Substitutions in a nanobody against a RelE/StbE family toxin

The starting design was a 126-residue nanobody modelled against an addiction module toxin of the RelE/StbE family, from the Rhizobium/Agrobacterium group. Its three binding loops, the CDRs, lay across a mostly helical surface. All structures here were predicted, and all outcomes were computed from them rather than measured.

Target: MNVKFSPQANADLIAIHAYISDRDELAADRILSRLRQATETLGHYPMLGRPGSVADTREFPVHGLPYTIIYRMVSTAQLDIVTVLHQRMLYPPSED

Starting nanobody: EVQLVESGGGLVQPGGSLRLSCAASGRTDNIVGEAWYRQAPGKGRELVAGIKRLGSTNYADSVKGRFTISRDNAKNTLYLQMNSLRPEDTAVYYCVAKVIVLDDDGASPDLLSYYWGQGTLVTVSS

Backbone model:
Amino acid sequence: MNVKFSPQANADLIAIHAYISDRDELAADRILSRLRQATETLGHYPMLGRPGSVADTREFPVHGLPYTIIYRMVSTAQLDIVTVLHQRMLYPPSED
Amino acid sequence: EVQLVESGGGLVQPGGSLRLSCAASGRTDNIVGEAWYRQAPGKGRELVAGIKRLGSTNYADSVKGRFTISRDNAKNTLYLQMNSLRPEDTAVYYCVAKVIVLDDDGASPDLLSYYWGQGTLVTVSS
């Protein structure tokens, strides 16, 4: 499947990299590479994630990282990365 | 793709000041870090100053207290304010941007790409 990043997912990956890079740029680069590789794996095996709490989404916790990839199969040929969440964040976001 | 255009180089007397600019265009939202490097004749490139996306900065020891890196996000422009210039600051100064590339165009693009400007010459004559 072709993998596309939503505007939110793109912003999430940049924010994750920026946060880590302030302390350790090499670690930030490696974590980003691992997250990208996980999205490529989901492109080949889109059923690896569990059904999400939001309709038509799936959730894939990335092994060894505190991140979960939220994604959606848009068609038989396209998979959209909706957002990337830290494991301590609520999804869907609570309305305060 | 990001394009970088440097300006502000020139000839200056020791103790003088210059301000270098680097205008960025293209997919600038994905820039995660920017820096100034310099290359003196017969030497390798060396880091002068860097700025990360969240605003933290770093400087080579040889320029601390004299040079200031900054960014105007509204103009997508990186600056290097150079004060108290010395003959050993003579070099070609390069702007560089570190960019996250998420799109797959069918070529095997690197996830992290570095884009360099053309360089601007700074000459500090005694």
């Amino acid at each position: 499947m072709n993998v596309k990043f939503s505007p939110q997912a793109n912003a999430d990956l940049i924010a994750i990299h920026a946060y880590i890079s302030d302390r350790d740029e090499l670690a930030a680069d490696r974590i980003l590479s691992r997250l990208r590789q996980a999205t490529e794996t989901l492109g080949h095996y889109p059923m690896l994630g569990r059904p999400g709490s939001v309709a038509d989404t799936r959730e894939f916790p990335v092994h060894g990282l505190p991140y979960t990839i939220i994604y959606r199969m848009v068609s038989t040929a396209q998979l959209d990365i909706v957002t990337v969440l830290h494991q301590r964040m609520l999804y869907p976001p609570s309305e305060d | 793709e990001v394009q970088l255009v440097e300006s502000g180089g020139g000839l200056v007397q020791p103790g003088g000041s210059l301000r270098l600019s680097c205008a960025a265009s293209g997919r600038t939202d994905n820039i995660v870090g920017e820096a100034w490097y310099r290359q003196a004749p017969g030497k390798g490139r060396e880091l002068v100053a860097g700025i990360k996306r969240l605003g933290s900065t770093n400087y080579a020891d040889s320029v601390k207290g004299r040079f200031t890196i900054s960014r105007d996000n509204a103009k997508n422009t990186l600056y290097l304010q150079m004060n108290s210039l010395r003959p050993e600051d003579t070099a070609v100064y390069y702007c560089v941007a570190k960019v996250i590339v998420l799109d797959d165009d069918g070529a095997s693009p690197d996830l992290l790409s570095y884009y360099w400007g053309q360089g601007t010459l700074v000459t500090v004559s005694s």

Numbering runs sequentially along each chain, without an antibody scheme. CDR1 sat by target Asn10, Ile14 and His17, and CDR2 covered the stretch from Ile14 to Asp22. CDR3 spanned the target's acidic Glu25 and Asp29 and a hydrophobic patch around Phe5, Leu13 and Leu32. Each mutant was built on and compared with the working design, the best so far.

R53D/K98N changed binder Arg53, which rested against target Ile14 and Ala18, and Lys98, which formed salt bridges with target Glu25 and Asp29. The mutant ranked far lower and had no reliable pose. Removing positive charge and adding an acid near an acidic surface was a plausible cause.

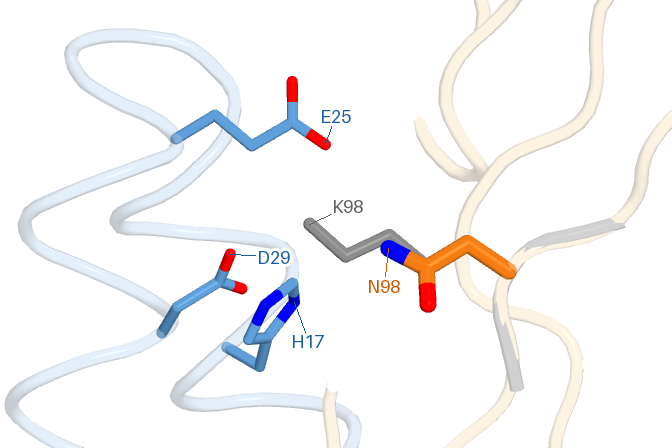
K98N laid onto the earlier pose, with the old side chain gray, the new one orange, and target His17, Glu25 and Asp29 blue. Here and below, any dashes link polar atoms that lie close in one sampled model; the text goes by what most predictions agree on, which may be fewer bonds.

V32L/K52H altered the valine touching target His17 and the lysine hydrogen-bonded to the backbone of target Ser21. Predicted affinity fell sharply, and the nanobody could not be placed with confidence. Leucine may have crowded the helix, or histidine may have lacked lysine's reach.

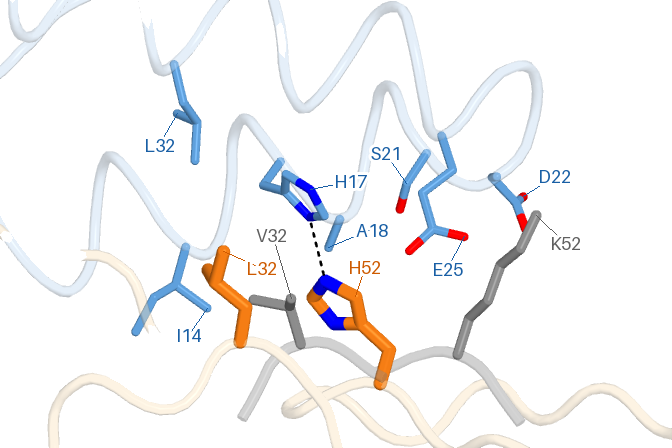
K52H and V32L beside target His17, Ser21 and Glu25.

V32G/L54G removed the side chains that met target His17 and Ala18, respectively. This pair came out far behind in the prediction, with an uncertain pose. Glycine offers little packing surface and loosens loops, and either effect could have mattered.

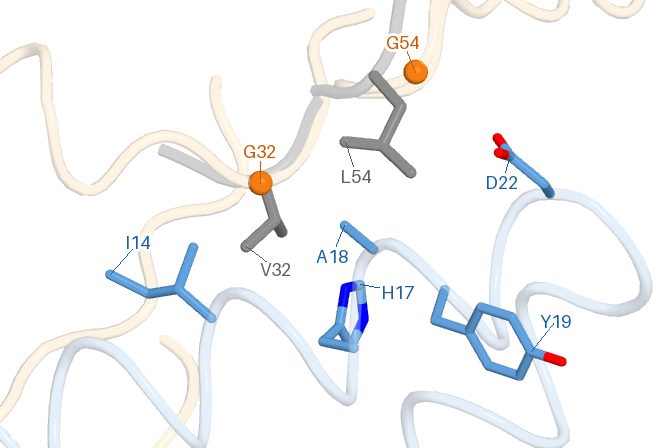
L54G and V32G near target His17, Ala18 and Asp22.

L54Q/P109V replaced the leucine on target Ala18 and a CDR3 proline with no consistent contact. The mutant ranked higher and became the working design. Binder Gln54 lay against target Ala18 and Asp22 and hydrogen-bonded to the Ala18 backbone, while the Val109 backbone bonded to target Arg36. Either the new polar contacts or release from proline's rigid ring could have helped.

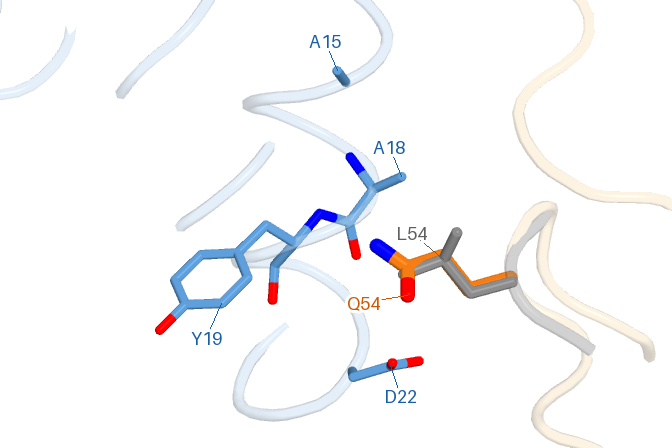
L54Q beside target Ala18, Tyr19 and Asp22.

V101F/V109L enlarged two valines whose backbones hydrogen-bonded to target Arg36. The result was far inferior by the score. Binder Phe101 only grazed that arginine, and Leu109 had no lasting contact. The branched valines may have supported a loop shape that presented the backbone to the target.

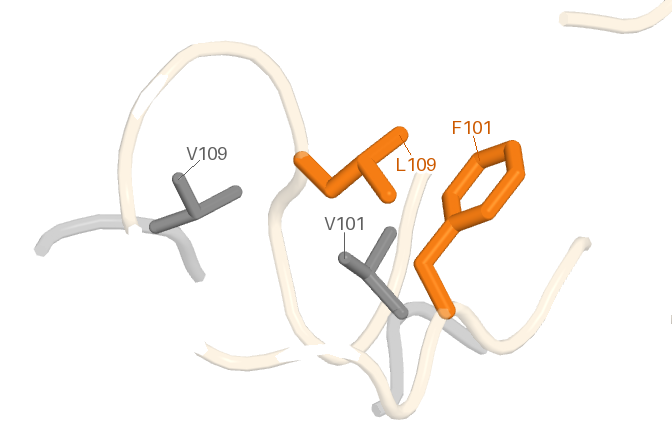
V101F and V109L, with no target residue close enough to draw.

D29E/L102I changed binder Asp29, which brushed target Asn10 and Ile14, and binder Leu102, which nestled among target Phe5, Asn10 and Leu13. Predicted affinity fell steeply. Glu29 only skimmed target Ile14, Ile102 missed Leu13, and binder Val101 lost its bond to Arg36. Isoleucine's earlier branch point may have fitted this patch poorly.

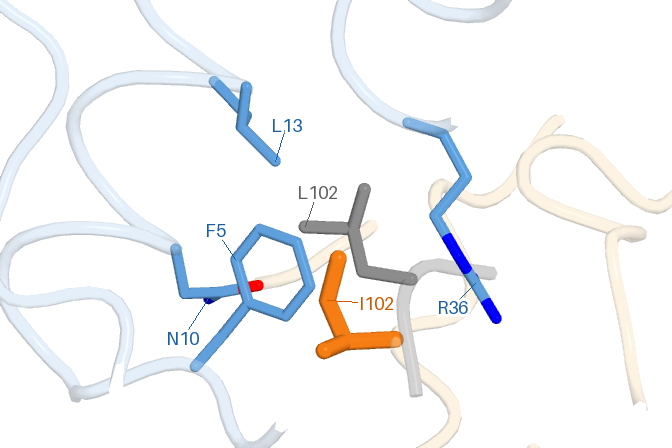
L102I among target Phe5, Asn10 and Leu13.

N30Y/V32N replaced two CDR1 residues that touched target Ile14: Asn30, which also hydrogen-bonded to target Asn10, and Val32, which also met His17. The mutant ranked far lower, and no dependable pose emerged. A bulky ring at 30 or a polar group at 32 may have disturbed the fit against the helix.

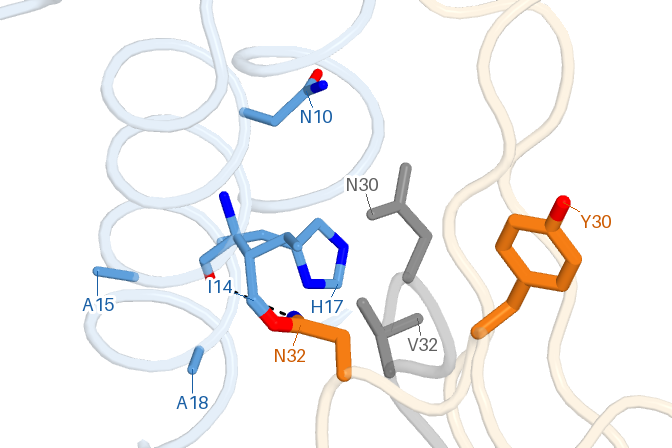
V32N and N30Y facing target Asn10, Ile14 and His17.

A107V/L111W changed an alanine without stable contacts and a leucine lying on target Leu32, Ser33 and Arg36. This mutant came out ahead in the prediction, and both substitutions were carried forward. Binder Trp111 spread across target Phe5, Leu13, Leu32, Leu35 and Arg36, while Val107 still had no steady partner. Fuller coverage of the hydrophobic patch by the broad indole ring was the likeliest explanation, though it was not tested alone.

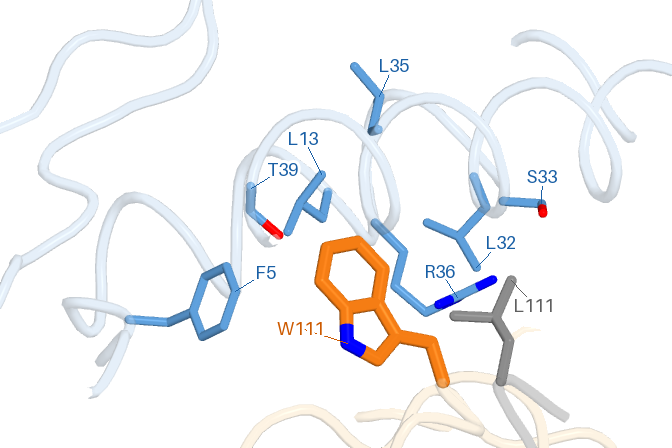
L111W against target Phe5, Leu13, Leu32, Leu35 and Arg36.

Q54Y/I100Q altered the glutamine on target Ala18 and Asp22 and the isoleucine seated among target Ile14, His17 and Leu32. By the score it was far inferior, and its placement was unreliable. Burying a polar amide at the largely nonpolar site of Ile100 may have been costly, as may tyrosine's bulk.

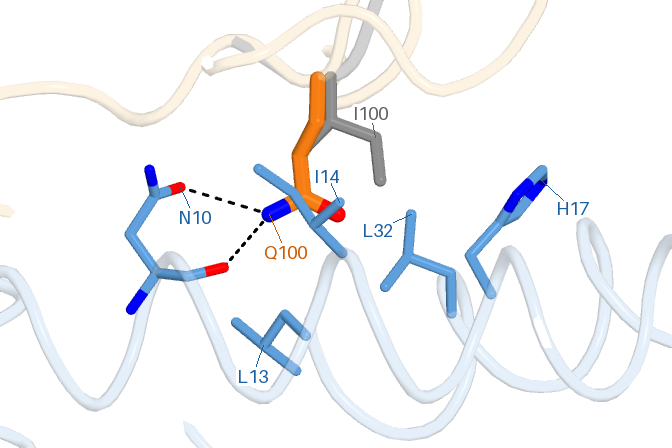
I100Q among target Ile14, His17 and Leu32.

S56D/W111M changed the serine hydrogen-bonded to target Asp22 and the tryptophan on the hydrophobic patch. There was a large fall in predicted affinity. Binder Asp56 put a negative charge close to Asp22, and Met111 kept much of the patch but missed target Leu35. Repulsion and thinner packing could both have contributed.

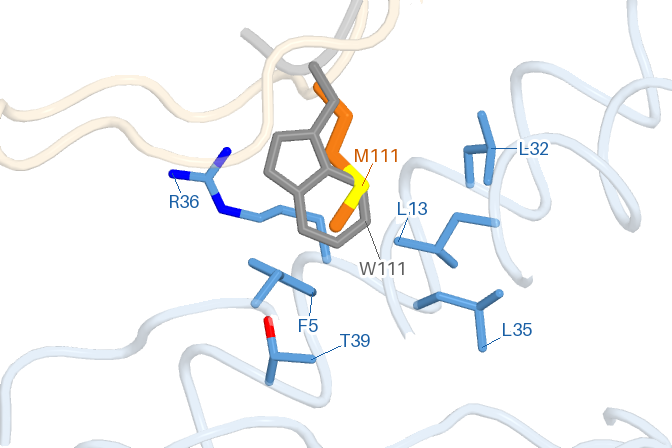
W111M beside target Phe5, Leu13, Leu32 and Leu35.

K52Q/Q54L replaced the lysine then resting on target Ser21 and Glu25 and restored leucine at the position touching Ala18 and Asp22. Predicted affinity rose, making this the working design. Binder Gln52 hydrogen-bonded to both Ser21 and Glu25, Leu54 kept the existing packing, and Ser56 shifted its bonding to the backbone of target Asp22. An amide that both donates and accepts hydrogen bonds may have suited this polar edge, but the credit belonged to the pair.

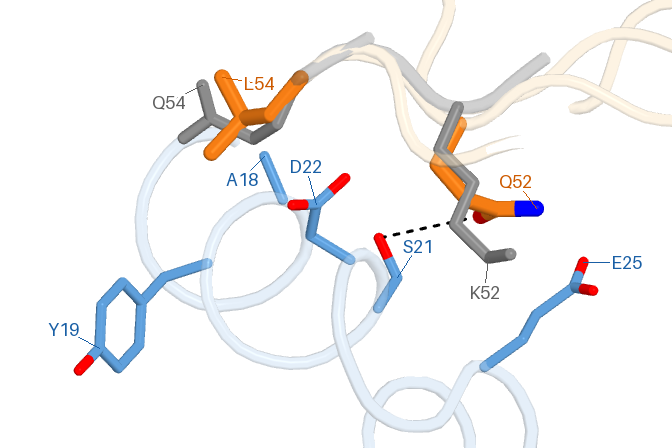
K52Q and Q54L near target Ala18, Ser21, Asp22 and Glu25.

Q52R/W111F exchanged that hydrogen-bonding glutamine and the tryptophan, which by then also reached target Thr39. The mutant came out far behind in the prediction. Binder Arg52 made a salt bridge to target Glu25, but Phe111 lost target Leu13, Leu35 and Thr39. The smaller ring probably left too much of the patch uncovered.

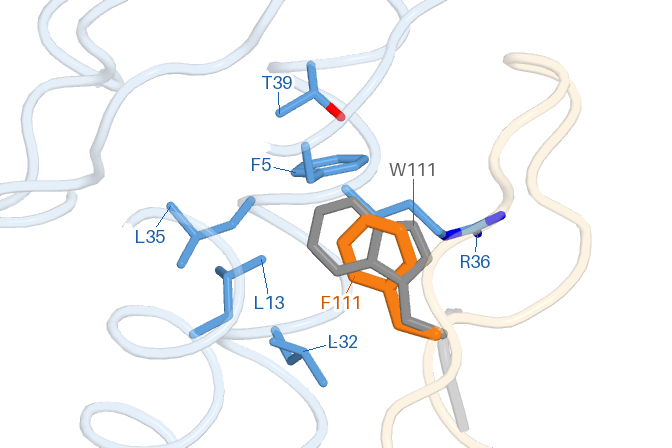
W111F with target Phe5, Leu13, Leu35 and Thr39.

R53L/W111D changed the arginine on target Ile14 and Ala18 and put an acid in place of the patch-covering tryptophan. It ranked far lower, with no trustworthy pose to inspect. A short, charged side chain would be expected to fare poorly among the target's leucines.

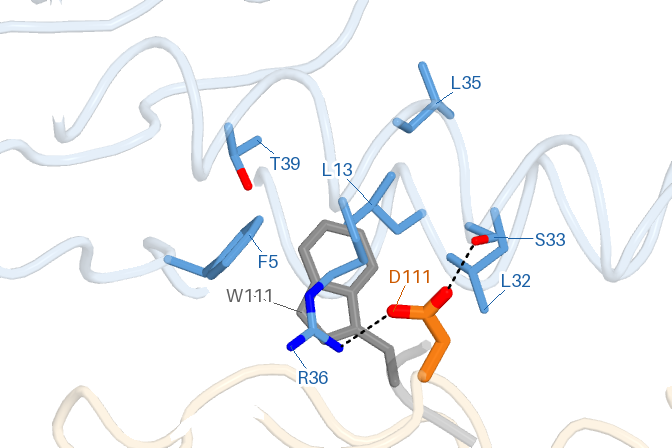
W111D facing target Phe5, Leu13, Leu32 and Leu35.

Q52K/W111L restored the starting residues at the positions contacting target Ser21 and Glu25 and the hydrophobic patch. The reversal was far inferior by the score. Binder Lys52 touched the same partners without hydrogen bonds, and Leu111 retreated to target Leu32, Ser33 and Arg36. Lost hydrophobic coverage again seemed a likely cause.

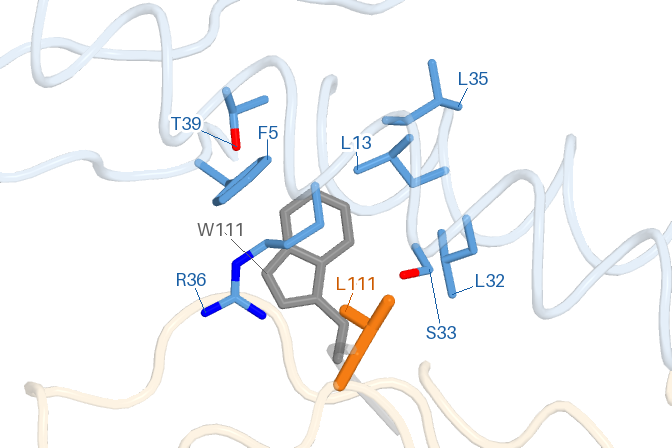
W111L beside target Leu32, Ser33 and Arg36.

L54F/D110Q replaced the leucine on target Ala18 and Asp22, along with binder Asp110, which hydrogen-bonded to target Ser33 and formed a salt bridge with Arg36. Predicted affinity fell a long way. Phe54 added contact with target Tyr19, but Gln110 scarcely reached Arg36. Losing the charge pair probably outweighed any extra packing.

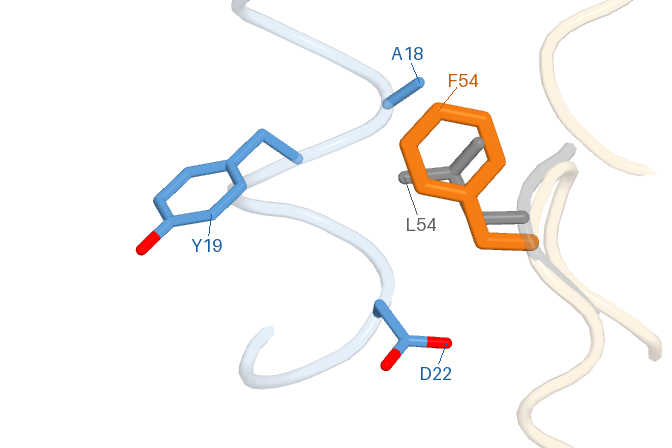
L54F next to target Ala18, Tyr19 and Asp22.

Q52K/Y114H changed the glutamine bonded to target Ser21 and Glu25 and a tyrosine that grazed target Asp29. The mutant ranked about level and was not adopted. Binder Lys52 bonded to the Ser21 backbone, His114 had no regular contact, and binder Arg27 took over from Asn30 in bonding to target Asn10. Lysine thus seemed tolerable at 52, pointing to W111L as the main liability in Q52K/W111L.

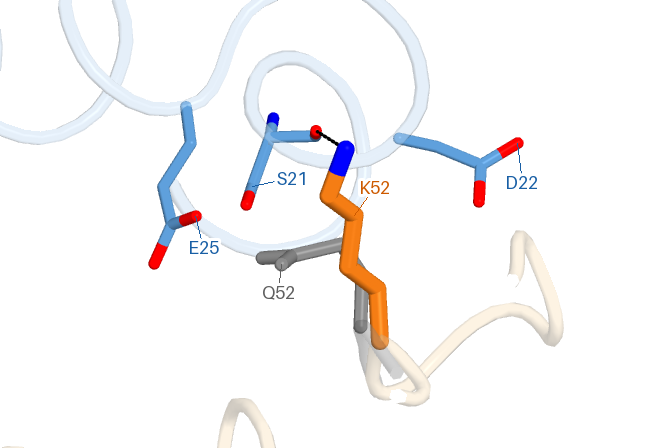
Q52K near target Ser21, Asp22 and Glu25.

K98A/W111S shortened the lysine paired with target Glu25 and Asp29 and the tryptophan on the hydrophobic patch. The prediction put it far behind and left its pose unresolved. It had probably lost an electrostatic anchor and a nonpolar one together.

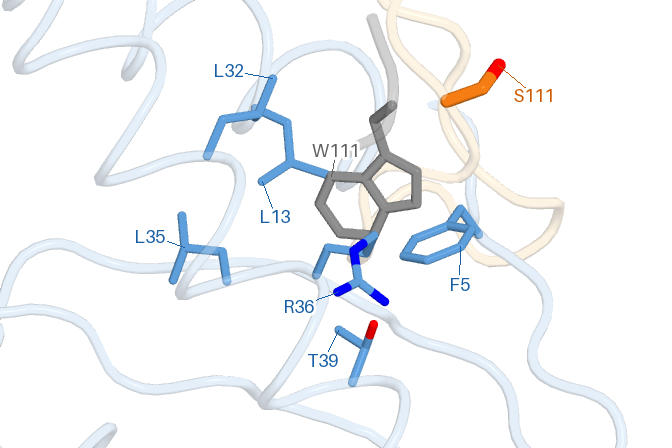
W111S laid onto the earlier pose, with target Phe5, Leu13, Leu32 and Leu35.

L102N/L112Y replaced one leucine on target Phe5, Asn10 and Leu13 and another on target Asp29 and Leu32. It ranked far lower. Binder Asn102 hydrogen-bonded to Asn10 but lost Leu13, and Tyr112 bonded to target His17 and Asp29. Meanwhile, binder Asn30 and Asp110 lost hydrogen bonds. The new bonds apparently did not repay the lost packing and disturbed neighbours.

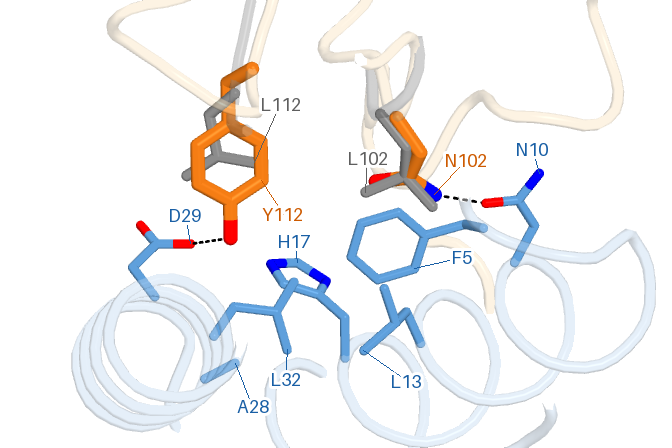
L112Y and L102N among target Phe5, Asn10, Leu13, His17 and Asp29.

L102F/D110M changed the same leucine at 102 and the aspartate that held target Ser33 and Arg36. Predicted affinity fell sharply. Binder Phe102 added target Ile14, and Met110 moved onto the hydrophobic patch, while Trp111 lost target Phe5 and Leu13. Methionine seemed to compete with tryptophan for the same surface, and the salt bridge was gone.

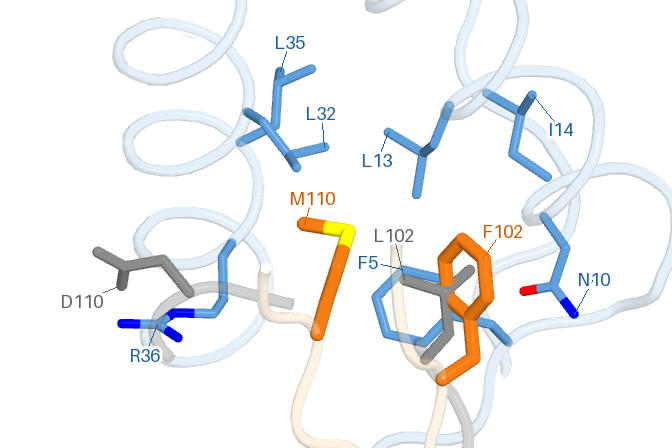
D110M and L102F, with the old binder laid onto the new pose, near target Phe5, Leu13, Leu32 and Arg36.

The best design overall was the one produced by K52Q/Q54L. It differed from the start by K52Q/A107V/P109V/L111W, ranked far higher, and had a confidently predicted interface.

Final nanobody: EVQLVESGGGLVQPGGSLRLSCAASGRTDNIVGEAWYRQAPGKGRELVAGIQRLGSTNYADSVKGRFTISRDNAKNTLYLQMNSLRPEDTAVYYCVAKVIVLDDDGVSVDWLSYYWGQGTLVTVSS

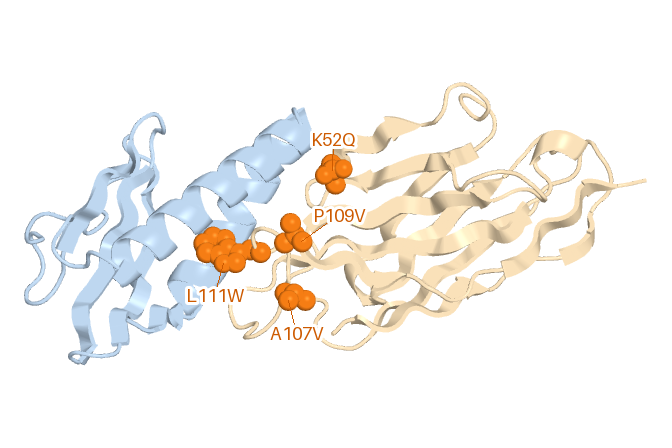
The final complex, with the target pale blue, the binder pale orange, and side chains that differ from the start as orange spheres.

Against this target, the predictions favored a broad aromatic side chain at binder position 111, covering the patch around target Phe5, Leu13, Leu32 and Leu35. Every mutant that replaced the tryptophan ranked far lower. Around it they favored aliphatic Ile100, Leu102 and Leu112, valines at 101 and 109, and matched charges: Lys98 for target Glu25 and Asp29, and Asp110 for target Arg36.

In the other loops they favored compact Asn30 and Val32, glutamine or lysine at 52, Arg53, leucine or glutamine at 54, and neutral Ser56. They disfavored acids near the target's acidic edge, polar residues at the hydrophobic CDR3 positions, and new contacts gained at the expense of existing anchors. Because substitutions came in pairs, each single-position preference remains an inference.